# A nanobody against the Sordariomycetes protein HGH1 homolog

Target sequence: MPTELEELVGFIADPKPEIRALATEHLIPYSTSQPDIFKVESYKPVKNLKLLIRDNPKIAEHVITILINLAADRDVLEILATDDKFLDEILRQIIVSKRIHYSVPMS

Starting nanobody, numbered sequentially rather than by an antibody scheme: DVQLQESGGGSVQAGGSLTLSCTASGLDYVLYRLGWYRQAPGKERELIATISARGNTDYKDSVQGRFIITRDNTGDNTKSTVTLQMNRLKPEDTAVYYCNTRNIVTGAETWGQGTRVTVSS

Folding the sequences together gives this model.
Amino acid sequence: MPTELEELVGFIADPKPEIRALATEHLIPYSTSQPDIFKVESYKPVKNLKLLIRDNPKIAEHVITILINLAADRDVLEILATDDKFLDEILRQIIVSKRIHYSVPMS
Amino acid sequence: DVQLQESGGGSVQAGGSLTLSCTASGLDYVLYRLGWYRQAPGKERELIATISARGNTDYKDSVQGRFIITRDNTGDNTKSTVTLQMNRLKPEDTAVYYCNTRNIVTGAETWGQGTRVTVSS
Repeated sequence: MPTELEELVGFIADPKPEIRALATEHLIPYSTSQPDIFKVESYKPVKNLKLLIRDNPKIAEHVITILINLAADRDVLEILATDDKFLDEILRQIIVSKRIHYSVPMS
Repeated sequence: DVQLQESGGGSVQAGGSLTLSCTASGLDYVLYRLGWYRQAPGKERELIATISARGNTDYKDSVQGRFIITRDNTGDNTKSTVTLQMNRLKPEDTAVYYCNTRNIVTGAETWGQGTRVTVSS
């Protein structure tokens, strides 16, 4: 049976962006304190979070924060670190979320 | 601020049915577990049924199978309606029934004003 926090994790995939924003915002502390709630259903929450880095900027910022925190977990780190397309997309989203600083190109 | 509007209640003979309704507003429904408590005269308030944002229910043993809690989160994201269908009512179900919300992150609770239910033998 899912816990209340595991139910909240399920809302990260909700079709309504305002629901995804609420869920991802409130899940940030638990990405440090209770990473196991993100490993349910064969890491389905982690897989969903990877897709959400392309979401609205507010949601993407929450999602990137969650994924950074989860990367302290070795199992999640392996999933994230072996996905080159995901890593490229993270860099792209960092640039977008900063609203085009006079940033130095990355080579 | 969460606001609660309760309705339903009244008097019924044993064996009868009643439906209680509670509309919670001013909340982000995914963060809240909703429920019903009751308080008989001279007794402490007791939890009788709760329902999560995703529809998972929990019942006090003495009402299991007789009471049905349901929740409707349709409409806008700031409202949720919880309903308690009470069947096969017994005199010991006589109490004031309270709607409750609980924020699953902070633990903060909000209570309705109470709805009187009287079951005559």

Every structure here, and every gain, loss or tie, is computed rather than measured.

## The CDR loops across the target's helices

For this binder, Y29W/R33L/R54I/V105S is predicted to hinder binding severely. The mutant has no reliable pose, so we can only consider what it gives up. In the starting design, our first template, Arg33 in CDR1 forms a salt bridge with target Glu4, which leucine cannot do. CDR1 Tyr29 and CDR2 Arg54 both meet target Phe11, and CDR3 Val105 meets target His26. No single swap can be blamed.

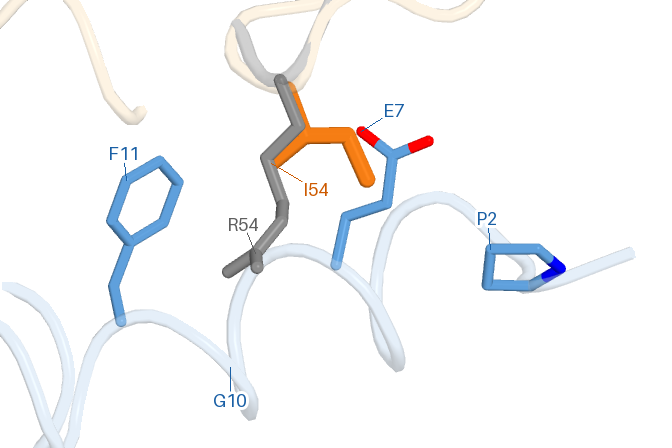
R54I laid onto the template's pose, with the old side chain gray, the new one orange, and target Pro2, Glu7, Gly10 and Phe11 blue. These views use one predicted model apiece and draw its polar contacts as dashes; the discussion ignores those that don't recur across predictions.

D28Y/V105L, compared with the template, is predicted to enhance affinity greatly. CDR1 Tyr28 lies against target Leu22 as the aspartate did, but offers that nonpolar side chain a ring instead of a charge. Leu105 keeps target His26 and extends to target Tyr30, while binder Tyr29 picks up target Ile19. Better hydrophobic coverage is the likely reason, though the credit cannot be divided. Both swaps enter the template.

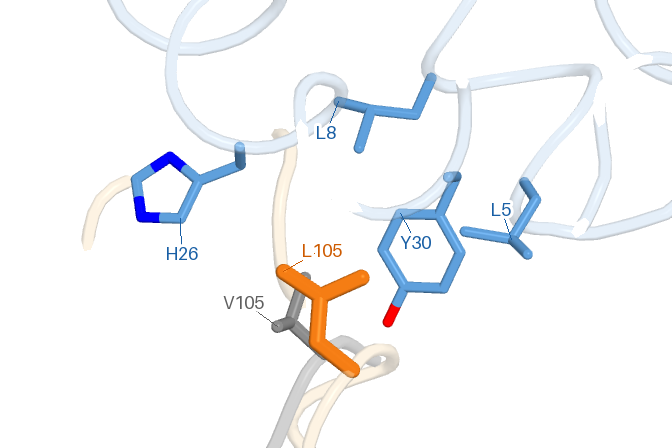
V105L with target Leu5, Leu8, His26 and Tyr30.

Predicted affinity for Y28K/S52A is badly compromised. Lys28 still reaches target Leu22, but CDR2 Ala52 lacks the hydroxyl that hydrogen-bonded to target Glu7. The binder also loses the Arg33 salt bridge and the hydrogen bonds from framework Asn77 to target Lys16 and Glu18, suggesting a disturbance well beyond the swapped sites.

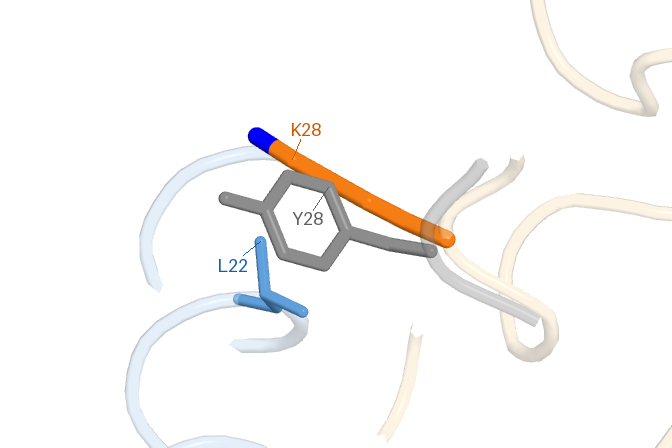
Y28K beside target Leu22.

## CDR1 and CDR2 around target Phe11

V30R/R54L is expected to hinder binding severely, and no dependable pose emerges. The template's CDR1 Val30 sits among target Leu8, Phe11 and Ile19, probably a poor place for a long, charged arginine. Binder Arg54 runs along target Glu7, Gly10 and Phe11 and hydrogen-bonds to the Gly10 backbone, which a leucine side chain cannot do.

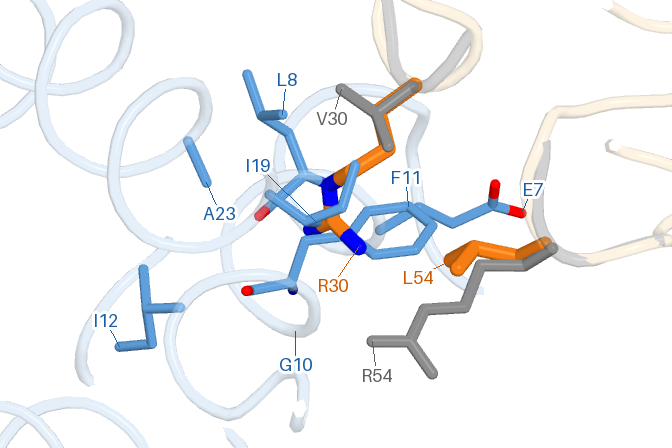
V30R/R54L laid onto the template's pose, with target Glu7, Leu8, Gly10, Phe11, Ile12, Ile19 and Ala23.

Against the template, Y28T/Y29N is predicted to reduce affinity. With both CDR1 rings gone, the pose shifts. Thr28 makes no lasting contact, and Asn29 leaves target Phe11 and Ile19 for Leu22. Binder Leu31 trades target Leu8 and His26 for Phe11 and Leu22, Val30 loses target Ile19, and Arg33 picks up target Met1. The tyrosines may together help hold the loop in register.

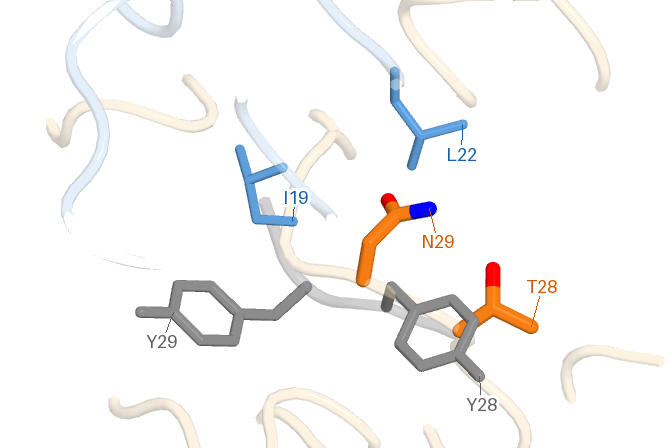
Y28T/Y29N with target Ile19 and Leu22, the old binder laid onto the new pose.

Modelled affinity for Y29W/S52N/A53Y/L105Y falls sharply, with no trustworthy pose. Every swap adds bulk at an existing contact: position 29 at target Phe11 and Ile19, 52 at Glu7, CDR2 position 53 at Phe11, and 105 at His26 and Tyr30. Crowding is plausible, but we cannot locate it.

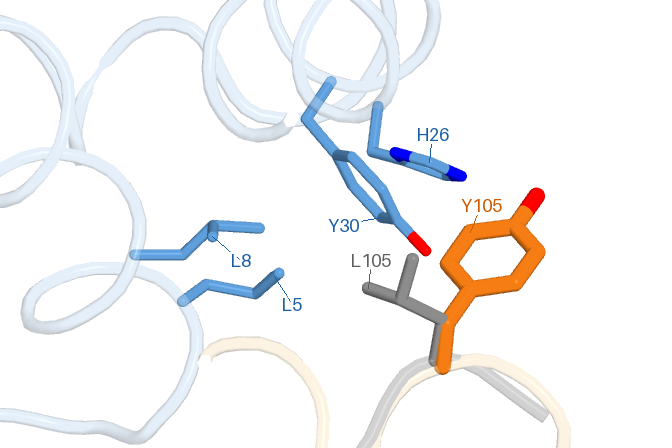
L105Y laid onto the template's pose, with target Leu5, Leu8, His26 and Tyr30.

## Target Glu4, Glu7 and their neighbors

For this binder, R33L alone is predicted to hinder binding severely. The salt bridge disappears, and the leucine only grazes target Glu4. Nearby, binder Tyr29 loses target Ile19, and Leu31 exchanges target His26 for Leu22. Because the swap is isolated, we can assign the loss to position 33, where arginine seems both to pair with the carboxylate and to steady CDR1.

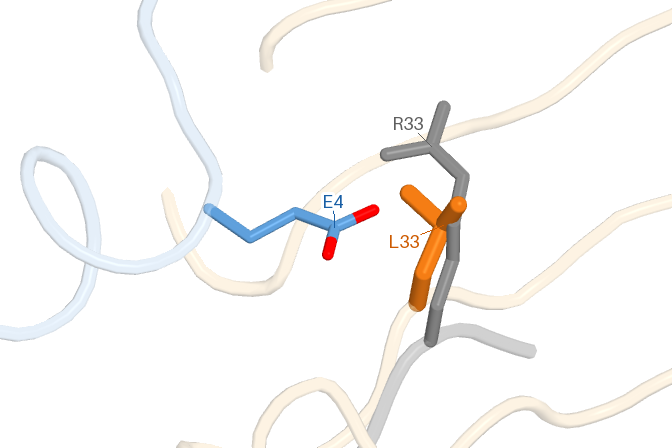
R33L beside target Glu4.

L31T/R54K, relative to the template, is predicted to reduce affinity greatly. CDR1 Leu31 rests on target Leu8 and His26, whereas the shorter, more polar threonine only skims Leu8 and Leu22. Lys54 retains the charge and the contacts with target Glu7, Gly10 and Phe11, but drops the hydrogen bond to the Gly10 backbone. Either loss could matter.

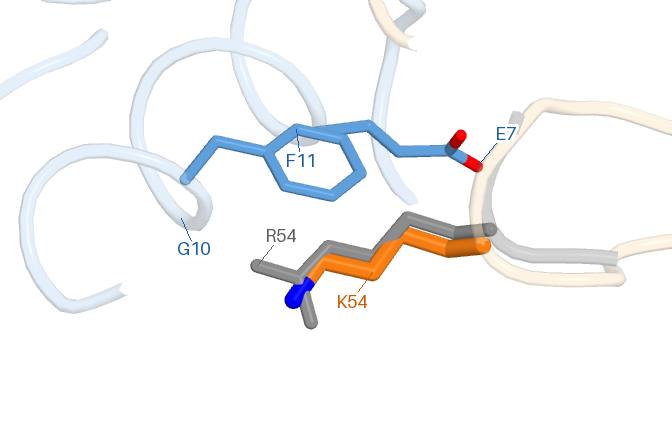
R54K with target Glu7, Gly10 and Phe11.

Computed affinity for R33Q/S52G is badly compromised. Gln33 still hydrogen-bonds to target Glu4, but without charge pairing, and Gly52 has no side chain to offer target Glu7. A neutral donor at 33 is apparently not enough, at least when the serine hydroxyl goes too.

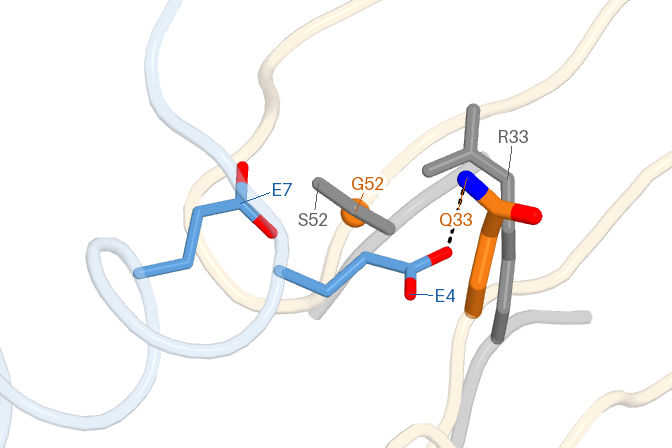
R33Q/S52G with target Glu4 and Glu7.

V30P/R33I/A53R/R54E is expected to hinder binding severely. No convincing pose is found, and there are several suspects. Proline constrains the CDR1 backbone, Ile33 cannot make the salt bridge, Arg53 brings a charge to target Phe11, and Glu54 would put an acid beside target Glu7.

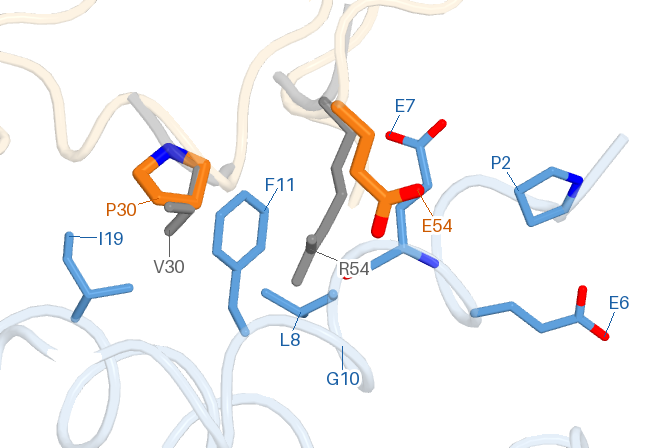
V30P/R54E laid onto the template's pose, with target Pro2, Glu6, Glu7, Leu8, Gly10, Phe11 and Ile19.

Compared with the template, Y29H/R33T/S52R/I104N is predicted to reduce affinity greatly, again without a reliable pose. Thr33 gives up the charge facing target Glu4, and CDR3 Asn104 replaces an isoleucine resting against that same residue. His29 offers target Phe11 a smaller, more polar ring. Arg52 could in principle pair with target Glu7, but may be too long for a site that serine already spans.

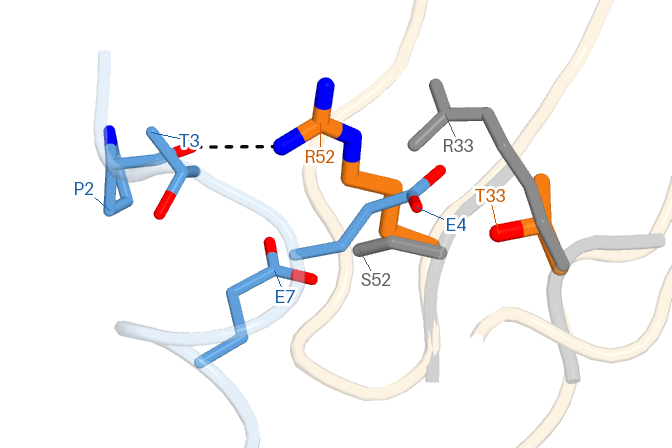
S52R/R33T with target Pro2, Thr3, Glu4 and Glu7.

## The surface around target Leu8 and Phe11

Predicted affinity for Y28F/V30I/L31F/L105A drops steeply. Phe28 stays on target Leu22, Ile30 adds target Ala23, and Phe31 adds Leu22, so CDR1 actually covers more of the target. Ala105, however, scarcely reaches target His26 and Tyr30. That is the most visible loss, although the missing Tyr28 hydroxyl or crowding within CDR1 could contribute.

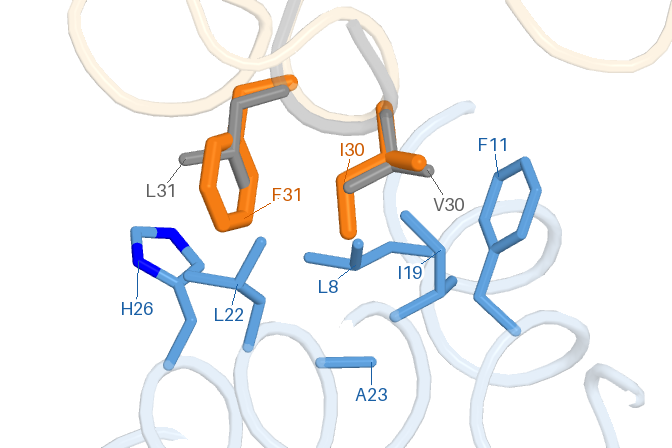
V30I/L31F with target Leu8, Phe11, Ile19, Leu22, Ala23 and His26.

For this binder, Y29I/S52K/A53M/N56W is predicted to hinder binding severely, leaving no credible pose. Ser52 and Asn56 in CDR2 both hydrogen-bond to target Glu7, and both give way to much larger residues. Beside target Phe11, position 29 loses its ring and 53 grows longer. Disruption around Glu7 is a reasonable guess.

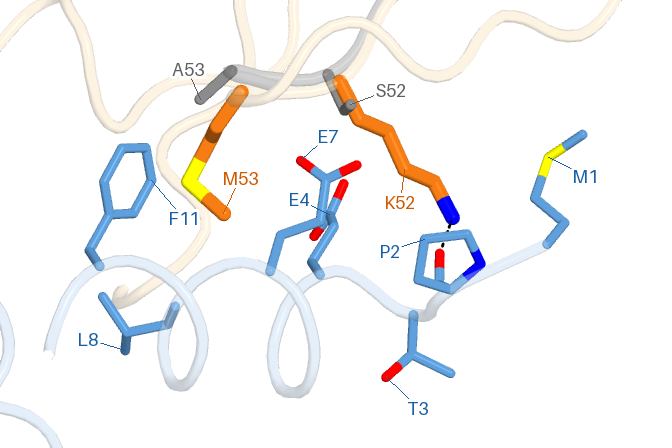
A53M/S52K with target Met1, Pro2, Thr3, Glu4, Glu7, Leu8 and Phe11.

L105I is predicted to leave affinity about where the template has it. Isoleucine meets target His26 and Tyr30 just as leucine does, suggesting that branching matters little between aliphatic side chains of this size. The template keeps Leu105.

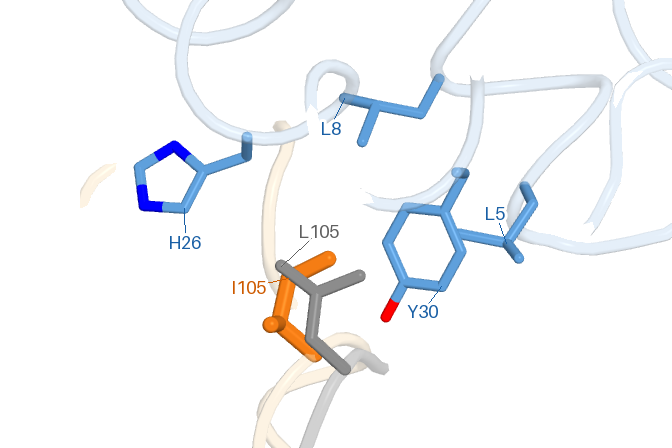
L105I with target Leu5, Leu8, His26 and Tyr30.

Modelled affinity for V30I is improved. Ile30 keeps valine's contacts with target Leu8, Phe11 and Ile19 and extends to Leu22 and Ala23, so the extra methylene probably fills spare room in this hydrophobic pocket. The same swap appeared in Y28F/V30I/L31F/L105A, whose loss therefore likely came from its other swaps or their combination. Ile30 joins the template.

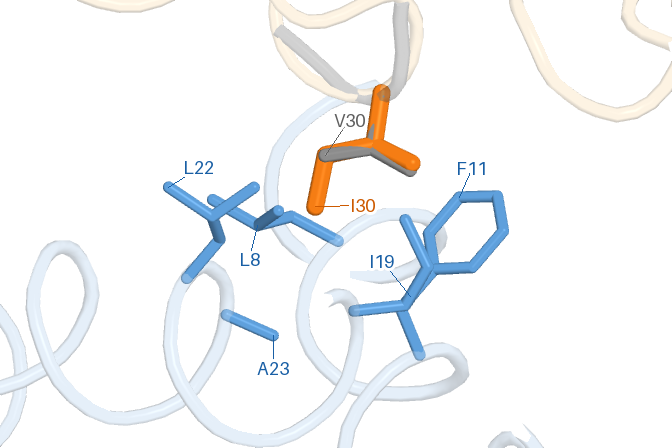
V30I with target Leu8, Phe11, Ile19, Leu22 and Ala23.

R54Y/N56R/I104V/L105V is expected to hinder binding severely. Tyr54 reproduces the arginine's contacts, including the hydrogen bond to the target Gly10 backbone, but lacks its charge. Arg56 leaves target Met1 and Glu7 for Pro2, forfeiting the Glu7 hydrogen bond. Val104 stays on target Glu4, while Val105 keeps target His26 and meets target Tyr30 through a backbone hydrogen bond instead of packing. Weaker pairing with Glu7 and smaller CDR3 side chains may both count.

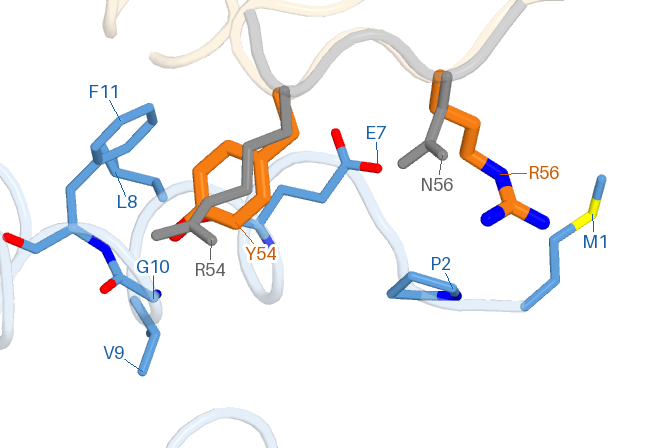
R54Y/N56R with target Met1, Pro2, Glu7, Leu8, Val9, Gly10 and Phe11.

L31F/A53I/N103H/A108V, compared with the template, is predicted to enhance affinity. Phe31 adds target Leu22 to Leu8 and His26. Where alanine met only target Phe11, Ile53 also reaches Glu7 and Leu8, and makes a backbone hydrogen bond to Glu7. CDR3 positions 103 and 108 have no persistent target contact before or after.

The neighbors adjust too. Binder Arg54 trades its bond to target Gly10 for a backbone hydrogen bond with Glu7, Ile104 and Leu105 gain target Leu8, Ile30 loses target Leu22, and Leu105 loses target His26. Tighter enclosure of Leu8 may explain the gain, though no swap is isolated. All four are carried forward.

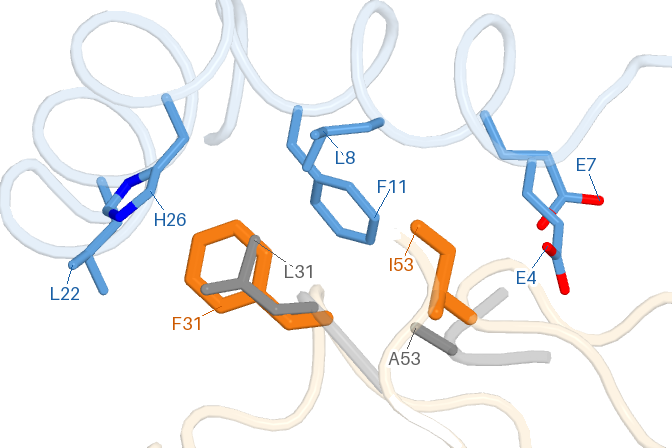
A53I/L31F with target Glu4, Glu7, Leu8, Phe11, Leu22 and His26.

Computed affinity for Y29I/R54Y/R102Y/I104N is badly compromised, and the mutant has no dependable pose. Tyr102 cannot replace the salt bridge from CDR3 Arg102 to target Glu4, and Tyr54 removes the positive charge beside target Glu7. Ile29 withdraws a ring from target Phe11, and Asn104 puts a polar group at target Leu8. Any of these could contribute.

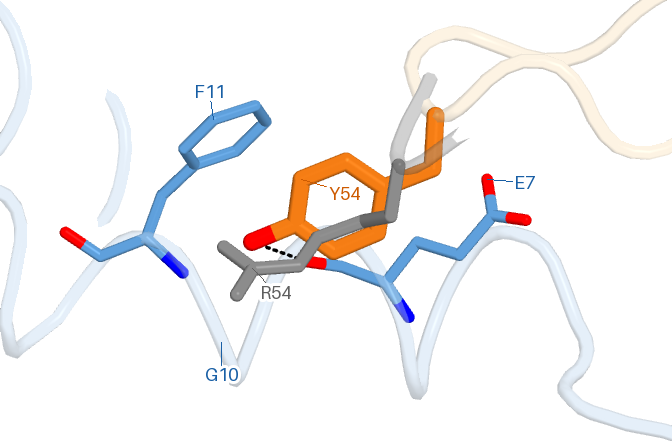
R54Y with target Glu7, Gly10 and Phe11.

## The whole interface

The best design overall carries D28Y/V30I/L31F/A53I/N103H/V105L/A108V. It has a confidently modelled interface and is predicted to bind far better than the starting nanobody.

Final sequence: DVQLQESGGGSVQAGGSLTLSCTASGLYYIFYRLGWYRQAPGKERELIATISIRGNTDYKDSVQGRFIITRDNTGDNTKSTVTLQMNRLKPEDTAVYYCNTRHILTGVETWGQGTRVTVSS

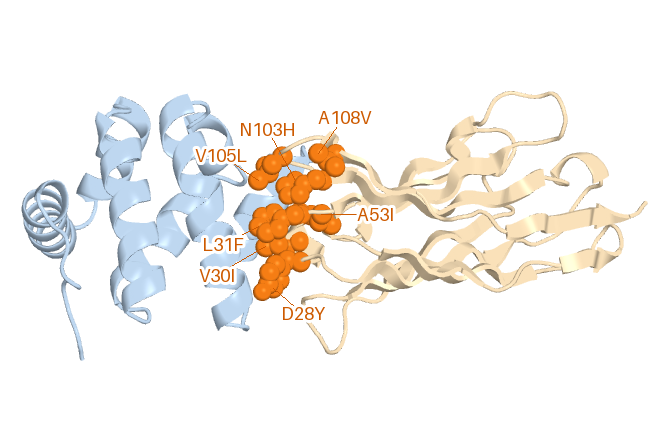
The final complex, with the target pale blue, the binder pale orange, and side chains that differ from the start as orange spheres.

The predictions favor close hydrophobic coverage of target Leu8, Phe11, Ile19 and Leu22. The binder supplies it with aromatics at 28, 29 and 31 and branched aliphatics at 30, 53, 104 and 105. Isoleucine at 30 is the only gain traced to a single swap. Leucine and isoleucine serve about equally at 105, facing target Tyr30.

Around that patch, the models favor positive charge near target Glu4 and compact hydrogen-bond donors at Glu7. Binder Arg102 pairs with Glu4, Ser52 and Asn56 bond to Glu7, and Arg54 lies along Glu7 and Phe11. Arg33 is worth keeping because replacing it alone is very costly, although its salt bridge is not among the final model's contacts. At the other edge, binder Asn77 bonds to target Lys16 and Glu18, and Tyr28 to Glu18.

The predictions argue against removing those arginines, replacing Ser52 or Asn56, putting charge or proline at 30, and placing small or polar residues on the hydrophobic patch. Most of these warnings come from combined swaps, so they are less certain for any one position.